# A helical minibinder for a Pseudomonadota copper-binding protein

The surface this binder covers, on a copper-binding protein from Pseudomonadota, is made of several strands, a short helix and neighboring loops. Aromatic and aliphatic side chains lie there among charged ones. The binder has 64 residues in three helices. All structures here are models, and each verdict on binding comes from a calculation rather than an experiment.

Target: MKILALLLLITFSAKAESRDFVCYFEKKSEVMKDFSTEEQTTESNNSNKELIQIIGAPVSVMVGKSELIYRVKVYNRENKLIFKIIEANDQSIIGWNEEQKFSTFFSLEKQTMVFTELLSGDHVAAYFYSCMRVSS

Starting binder: SYEEYREREKKEFKKLYRKLKREEEGSEESEEEEEEIEALVESLSDSEFDSMLLALKIFYLFNN

Here is the predicted structure of the unmutated complex.
Amino acid sequence: MKILALLLLITFSAKAESRDFVCYFEKKSEVMKDFSTEEQTTESNNSNKELIQIIGAPVSVMVGKSELIYRVKVYNRENKLIFKIIEANDQSIIGWNEEQKFSTFFSLEKQTMVFTELLSGDHVAAYFYSCMRVSS
Amino acid sequence: SYEEYREREKKEFKKLYRKLKREEEGSEESEEEEEEIEALVESLSDSEFDSMLLALKIFYLFNN
């Protein structure tokens, strides 16, 4: 029986297909049981632009076969938030992070991404991004 | 209430930002630094605050 040859074929065929994006934060919206969100129209305070470039810089998003990975860079350090893909097609990707109770909806058609955070059972926060595909 | 929620977020921001300052700049904790950090938080727009807090949370709290 050629189990070793089959395993080698599986590893060769497991080469991940990935798509890379740079995403820009647009806004956070939230709903609480006894409160309604107001639209935010105020632009940034210029006194903090240098700090925003360090922390709030555009983030990278990688869409792999089974995971969507959101990477944040602070100074020269990088960390990530991993979403397991639970549904994907050529128009959208739905992901879930069990540890942090975050979901994501990435629209490939519109090149937008939203994270949804459940905070206390009566409080939901959504974080909206505009994305651009980069060469991979 | 929303005000109580935002106060908790400001406290978390300050905690994580102090951690960042210590790690990157070797800063020492002081009452002067605390006042500077509070002034920073008050100067941020809502959008700036929200994006920066999420980045800090991913960097420090959501990582394995």
């Amino acid at each position: 029986m050629k189990i070793l040859a089959l395993l080698l074929l599986i590893t060769f065929s497991a080469k991940a297909e990935s798509r890379d994006f740079v995403c820009y934060f647009e806004k956070k919206s939230e709903v609480m049981k006894d409160f309604s969100t107001e639209e935010q129209t105020t632009e940034s305070n210029n006194s903090n632009k240098e700090l925003i470039q360090i922390i709030g810089a555009p983030v990278s998003v990688m869409v792999g076969k089974s995971e969507l990975i959101y990477r944040v860079k602070v100074y020269n350090r990088e960390n990530k938030l991993i979403f397991k893909i639970i549904e994907a097609n050529d128009q959208s990707i739905i992901g879930w992070n069990e540890e942090q109770k975050f979901s994501t909806f990435f629209s490939l058609e519109k090149q937008t991404m939203v994270f949804t955070e459940l905070l206390s059972g009566d409080h939901v926060a959504a974080y909206f991004y505009s994305c651009m595909r980069v060469s991979s | 209430s929303y005000e109580e929620y935002r106060e908790r977020e400001k406290k978390e921001f300050k905690k994580l930002y102090r951690k960042l300052k210590r790690e990157e700049e070797g800063s020492e904790e002081s009452e002067e630094e605390e006042e500077e950090i509070e002034a920073l938080v008050e100067s941020l727009s809502d959008s700036e605050f929200d994006s920066m807090l999420l980045a800090l949370k991913i960097f420090y709290l959501f990582n394995n």

Each mutant is built on and compared with the working design, the best one so far.

## 1. Y2L and E9V

In the binder's first helix, Tyr2 rests on target Glu30, Met32 and Phe35, and Glu9 forms a salt bridge with target Lys28. Replacing both is predicted to weaken binding, and the starting design stays. The mutant cannot be placed reliably on the target, so its contacts are unknown. Losing the ring, the charge or both could be responsible.

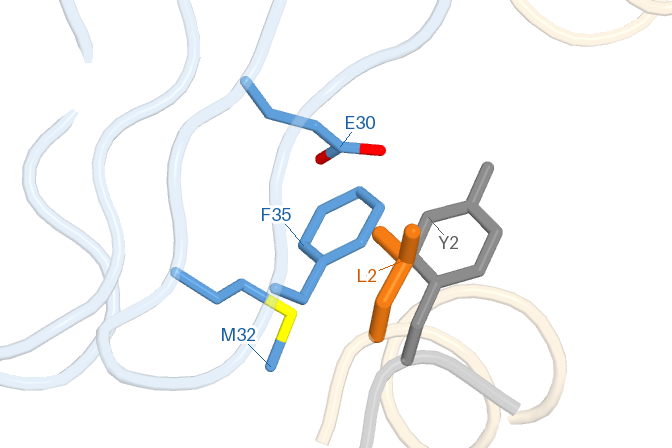
Y2L laid onto the earlier pose near target Glu30, Met32 and Phe35, with the old side chain gray, the new one orange and target residues blue. Only one of the repeated predictions is pictured each time, with dashes for its possible hydrogen bonds; the text goes by what most predictions agree on, which may be fewer bonds.

## 2. F62L

Binder Phe62, late in the third helix, lies against target Leu81, Gln100 and Phe102. With leucine here, predicted binding is about the same, and the mutation is not kept. Leu62 reaches Leu81 and Gln100 but not Phe102, suggesting that the aromatic pairing is dispensable.

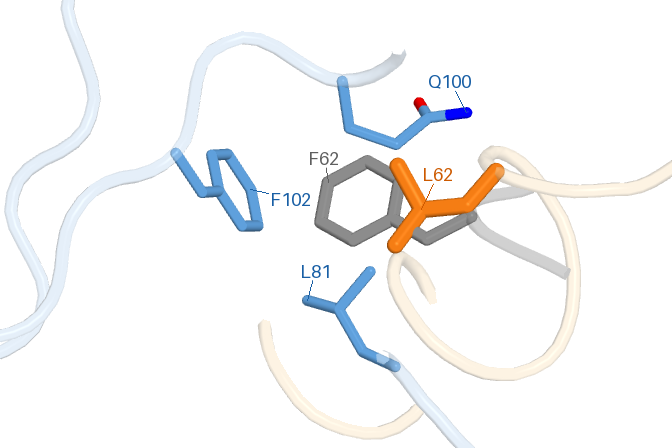
F62L with target Leu81, Gln100 and Phe102.

## 3. D50L

Asp50, in the binder's third helix, sits against target Phe25 and Lys28. The leucine mutant underperforms in silico and is dropped. Leu50 still meets Lys28 but trades Phe25 for target Glu39. A carboxylate probably suits the positive lysine better than a hydrocarbon does.

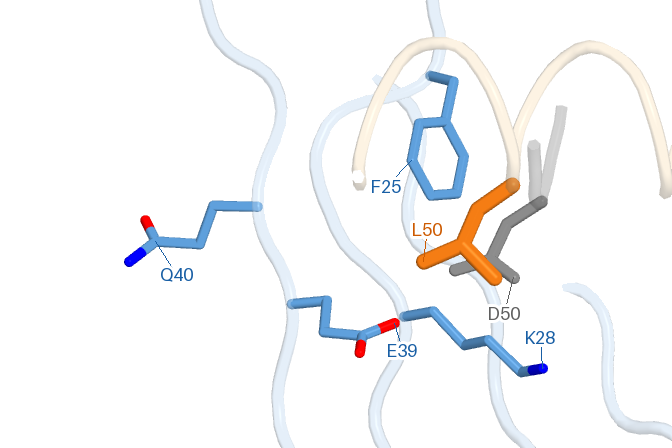
D50L with target Phe25, Lys28, Glu39 and Gln40.

## 4. L40F and S47Q

Binder Leu40, in the second helix, contacts target Leu51, while Ser47, in the third, only grazes target Phe25 and Glu26. Together the mutations are predicted to strengthen binding, and both enter the working design.

Phe40 lies against target Glu50. Gln47 rests on Phe25 and hydrogen-bonds to its backbone, apparently spanning a gap too wide for serine. Neither mutation is tested alone, so the credit is shared.

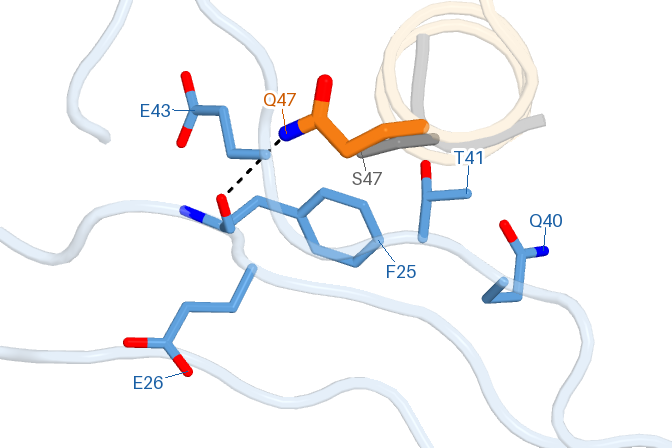
S47Q with target Phe25, Glu26, Gln40, Thr41 and Glu43.

## 5. Y17V and D46T

Tyr17, in the binder's first helix, now hydrogen-bonds to target Glu50, and Asp46, in the third, brushes target Gln40. This mutant performs about as well in silico as the working design, which is retained. Val17 scarcely reaches target Leu51, whereas Thr46 hydrogen-bonds with target Thr41. A loss and a gain may cancel, or neither may matter much.

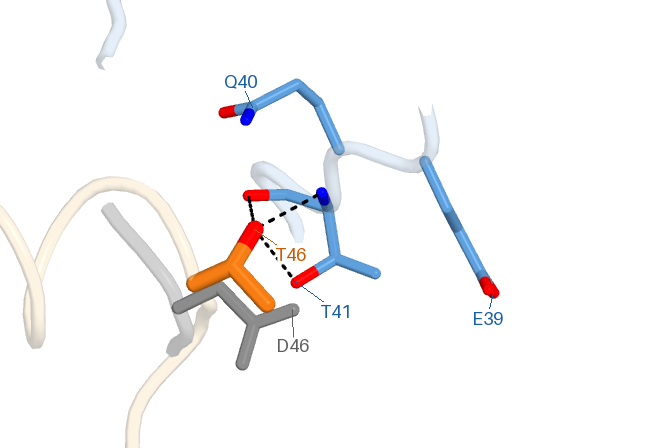
D46T with target Glu39, Gln40 and Thr41.

## 6. Y2V and L20F

Both sites lie in the binder's first helix, Tyr2 against target Phe35 and Thr37, and Leu20 against target Val74 and Tyr75. The mutant is predicted to bind far more weakly and is discarded.

Val2 makes only a glancing contact with target Met32. Phe20 keeps the leucine's partners and adds target Ile55, but binder Tyr5 loses its hydrogen bond to target Lys28. A shorter side chain at one end and a bulkier one at the other may unsettle the helix.

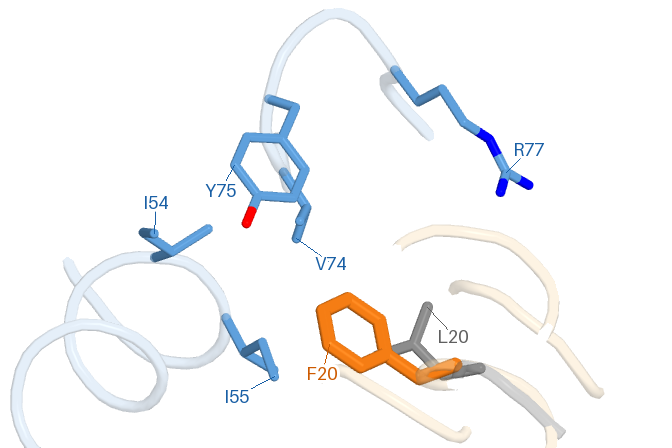
L20F with target Ile54, Ile55, Val74, Tyr75 and Arg77.

## 7. L20F and L54V

Binder Leu20, beside target Val74 and Tyr75, changes along with Leu54, which contacts target Phe102 and Tyr127 from the third helix. The pair underperforms badly in silico, and neither is kept.

The binder shifts, bringing Phe20 against target Leu51, Ile54 and Tyr75, and Val54 against target Phe25, Lys28 and Glu39. Phe20 is common to this mutant and the previous one, which makes its bulk a suspect, though valine may also be too small for its site.

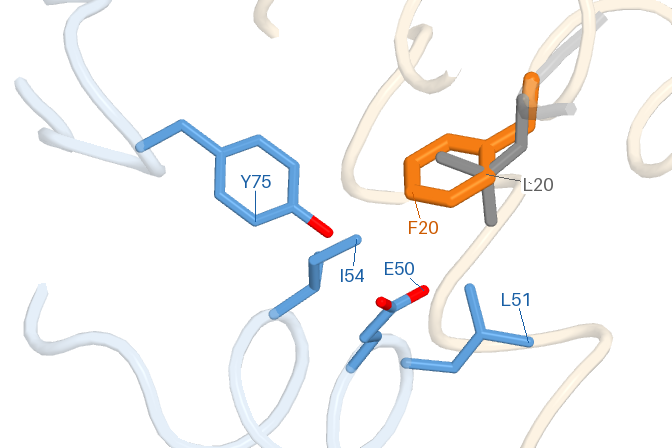
L20F, with the old binder laid onto the new pose, near target Glu50, Leu51, Ile54 and Tyr75.

## 8. L54I

Here binder Leu54, next to target Phe102 and Tyr127, changes alone. Isoleucine is predicted to strengthen binding and joins the working design.

Ile54 keeps Tyr127 but gives up Phe102. Elsewhere, binder Gln47 gains a hydrogen bond to the backbone of target Glu26, and binder Asn64 bonds to the backbone at target Lys80 and Ile82. The differently branched side chain may seat the whole helix better.

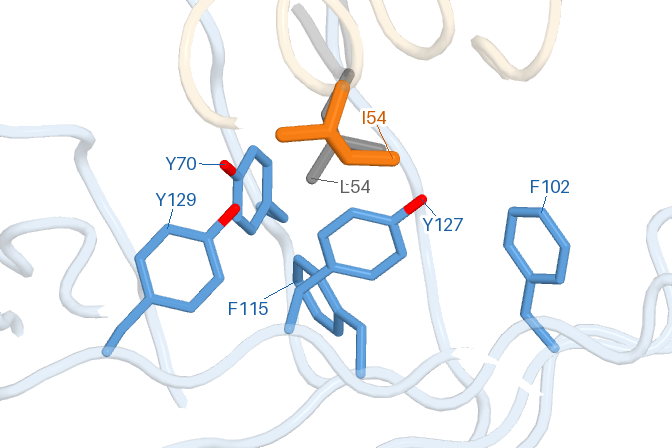
L54I with target Tyr70, Phe102, Phe115, Tyr127 and Tyr129.

## 9. D50I and S51T

Binder Asp50 contacts target Phe25 and Lys28, and its neighbor Ser51 also touches Phe25. These mutations are predicted to weaken binding sharply and are set aside.

Ile50 keeps both partners and adds target Gln40 and Tyr127, while Thr51 only skims target Phe25 and Ile55. As with D50L, the charge beside Lys28 is gone. Adjacent β-branched residues may also strain the helix.

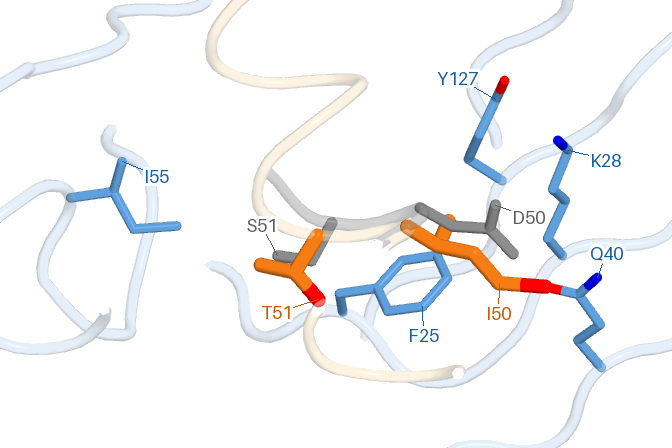
D50I and S51T with target Phe25, Lys28, Gln40, Ile55 and Tyr127.

## 10. E24R and S51V

Glu24, in the binder's first helix, rests on target Tyr75 and forms a salt bridge with target Arg77. Binder Ser51 touches target Phe25. Predicted to bind more weakly, this mutant leaves the working design unchanged.

Arg24 keeps Tyr75 but replaces the salt bridge with a like charge. Val51 contacts target Phe25 and Ile55, and binder Asn64 loses its bonds to the target backbone. Charge repulsion or β-branching could each contribute.

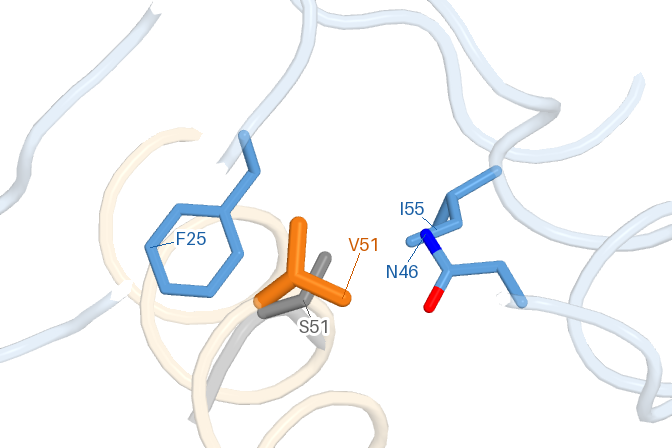
S51V with target Phe25, Asn46 and Ile55.

## 11. S51R and A55N

A turn apart in the binder's third helix, Ser51 contacts target Phe25 and Ala55 contacts target Ile55. The mutant outperforms the working design in silico and replaces it.

Arg51 keeps Phe25 and hydrogen-bonds to target Gln53 and the backbone of target Gly56. Asn55 bonds to the backbone of target Ile55 and Ala57 and touches target Val72. Polar side chains seem to satisfy exposed backbone where the target's helix ends, although their separate contributions are unknown.

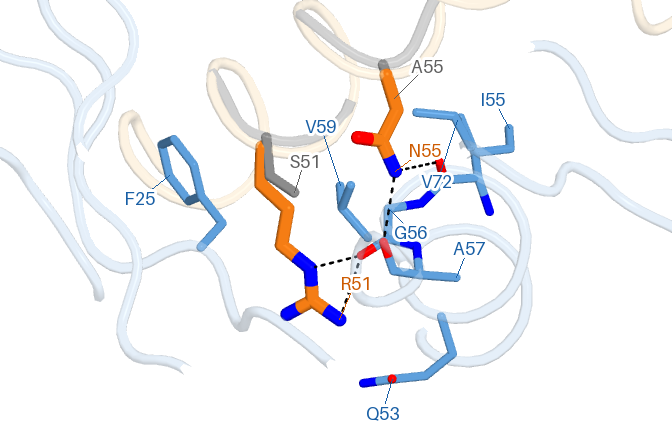
S51R and A55N with target Phe25, Gln53, Ile55, Gly56, Ala57, Val59 and Val72.

## 12. I54L and N55F

Binder Ile54 now lies against target Phe25, Phe115 and Tyr127, while Asn55 touches target Val72 and bonds to the backbone of target Ile55 and Ala57. Changing both is predicted to weaken binding greatly, so neither mutation is carried forward.

No dependable pose emerges. Earlier designs accommodated Leu54, making Phe55 the likelier cause: its ring is bulky and cannot replace asparagine's hydrogen bonds.

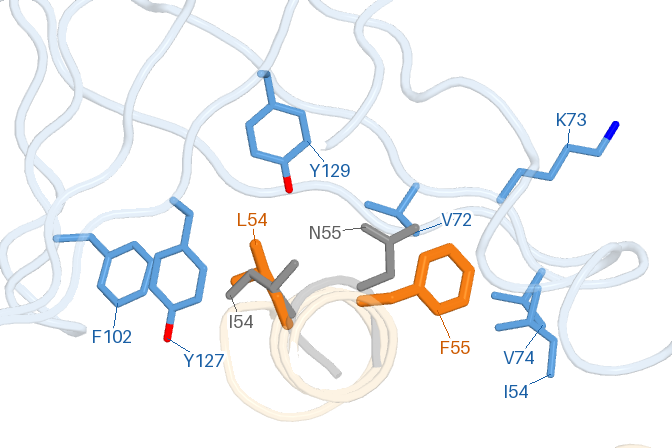
I54L and N55F with target Ile54, Val72, Lys73, Val74, Phe102, Tyr127 and Tyr129.

## 13. L44H

Leu44, in the loop before the binder's third helix, touches target Ile52. Histidine makes little difference to predicted binding and is not adopted. His44 keeps Ile52, adds target Ser47 and hydrogen-bonds to the backbone of target Asn48. Binder Glu48 meanwhile loses its bond to target Ser44, perhaps offsetting the gain.

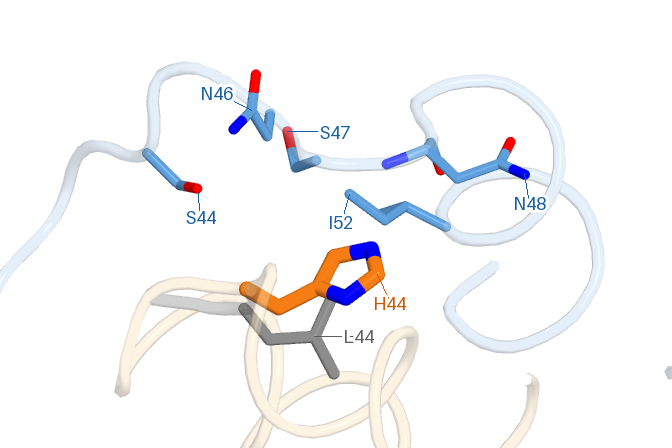
L44H with target Ser44, Asn46, Ser47, Asn48 and Ile52.

## 14. F59L

From the binder's third helix, Phe59 covers target Val74, Arg77, Glu78 and Asn79, and its backbone hydrogen-bonds to Asn79. The mutant is roughly level in silico, so Phe59 stays. Leu59 preserves that bond and the packing on all but Asn79, implying that an aliphatic side chain suffices.

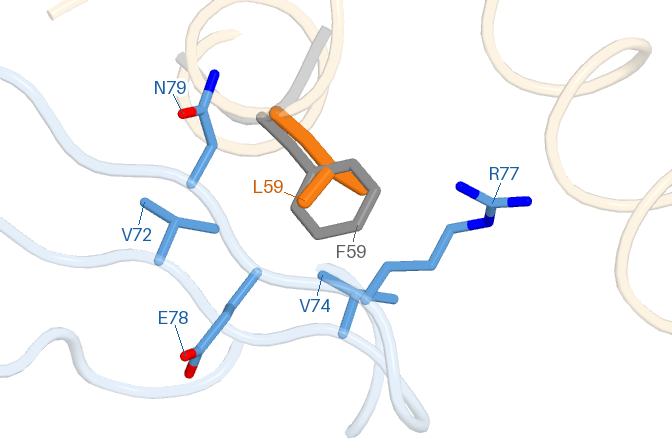
F59L with target Val72, Val74, Arg77, Glu78 and Asn79.

## 15. E24M and F62E

Binder Glu24 touches target Tyr75 and pairs with target Arg77, and Phe62 contacts target Gln100 and Phe102. Predicted binding hardly moves, and the working design stands.

Met24 retains only Tyr75, and Glu62 has no stable partner. The lost contacts do not explain this tolerance. It suggests that, if E24R was harmful, the added positive charge mattered more than the missing salt bridge.

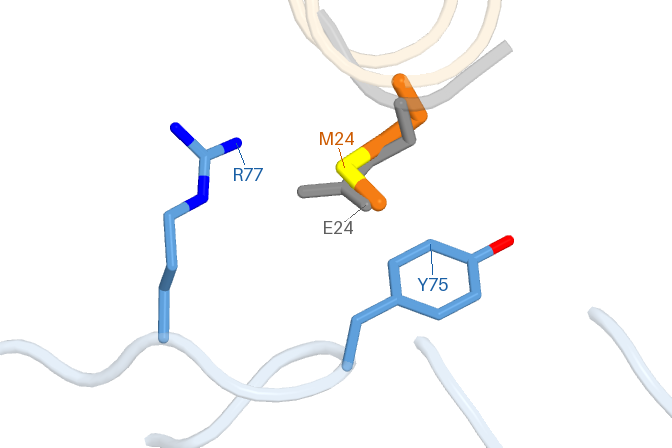
E24M with target Tyr75 and Arg77.

## 16. F49L and F62Y

In the binder's third helix, Phe49 has no lasting contact with the target, and Phe62 lies against target Gln100 and Phe102. The mutant is predicted to bind more tightly, and both mutations are kept.

Leu49 also stays clear of the target. Tyr62 retains both partners, adds target Leu81 and hydrogen-bonds to target Glu117. That bond, absent with phenylalanine, leucine or glutamate, plausibly explains the gain, but an indirect effect of Leu49 cannot be excluded.

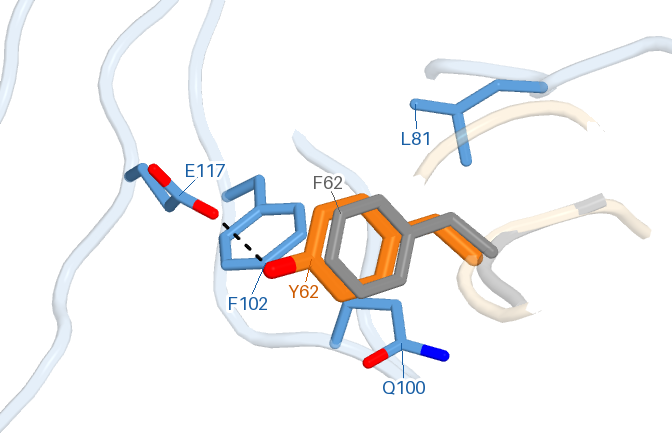
F62Y with target Leu81, Gln100, Phe102 and Glu117.

## The final design

Mutant 16 is the best overall, carrying L40F, S47Q, F49L, S51R, L54I, A55N and F62Y. It far outperforms the starting design in silico, and its interface is modelled with confidence.

Final binder: SYEEYREREKKEFKKLYRKLKREEEGSEESEEEEEEIEAFVESLSDQELDRMLINLKIFYLYNN

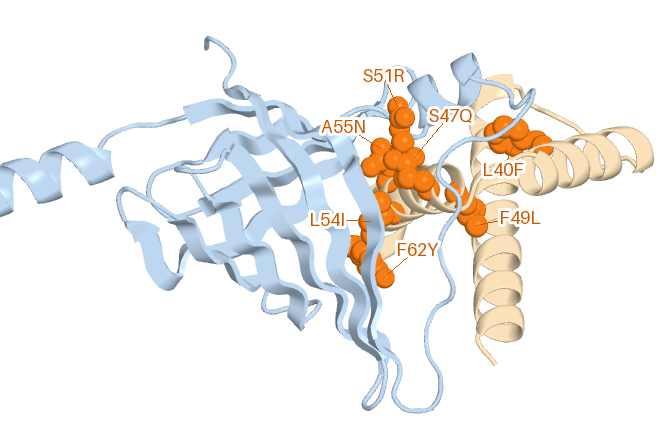
The final complex, with the target pale blue, the binder pale orange and side chains that differ from the start as orange spheres.

## What this target wants

The predictions favor a third helix that combines nonpolar packing with well-placed hydrogen bonds. Binder Ile54 suits target Phe115 and Tyr127, while phenylalanine or leucine at binder position 59 covers target Val74. Gln47, Arg51 and Asn55 on the binder reach exposed target backbone, and Tyr62 reaches target Glu117, though each arrived with a second mutation. Binder Asp50 is best left acidic beside target Lys28.

In the binder's first helix, the models favor keeping Tyr2 by target Phe35, Glu9 by target Lys28 and Leu20 by target Val74 and Tyr75. Binder positions 17, 44 and 46 appear more forgiving.

The clearest thing to avoid is a hydrophobic replacement for binder Asp50. Paired mutations also argue against small aliphatic residues at binder position 2, phenylalanine at 20 or 55, β-branching at 51, and a positive charge at 24 facing target Arg77.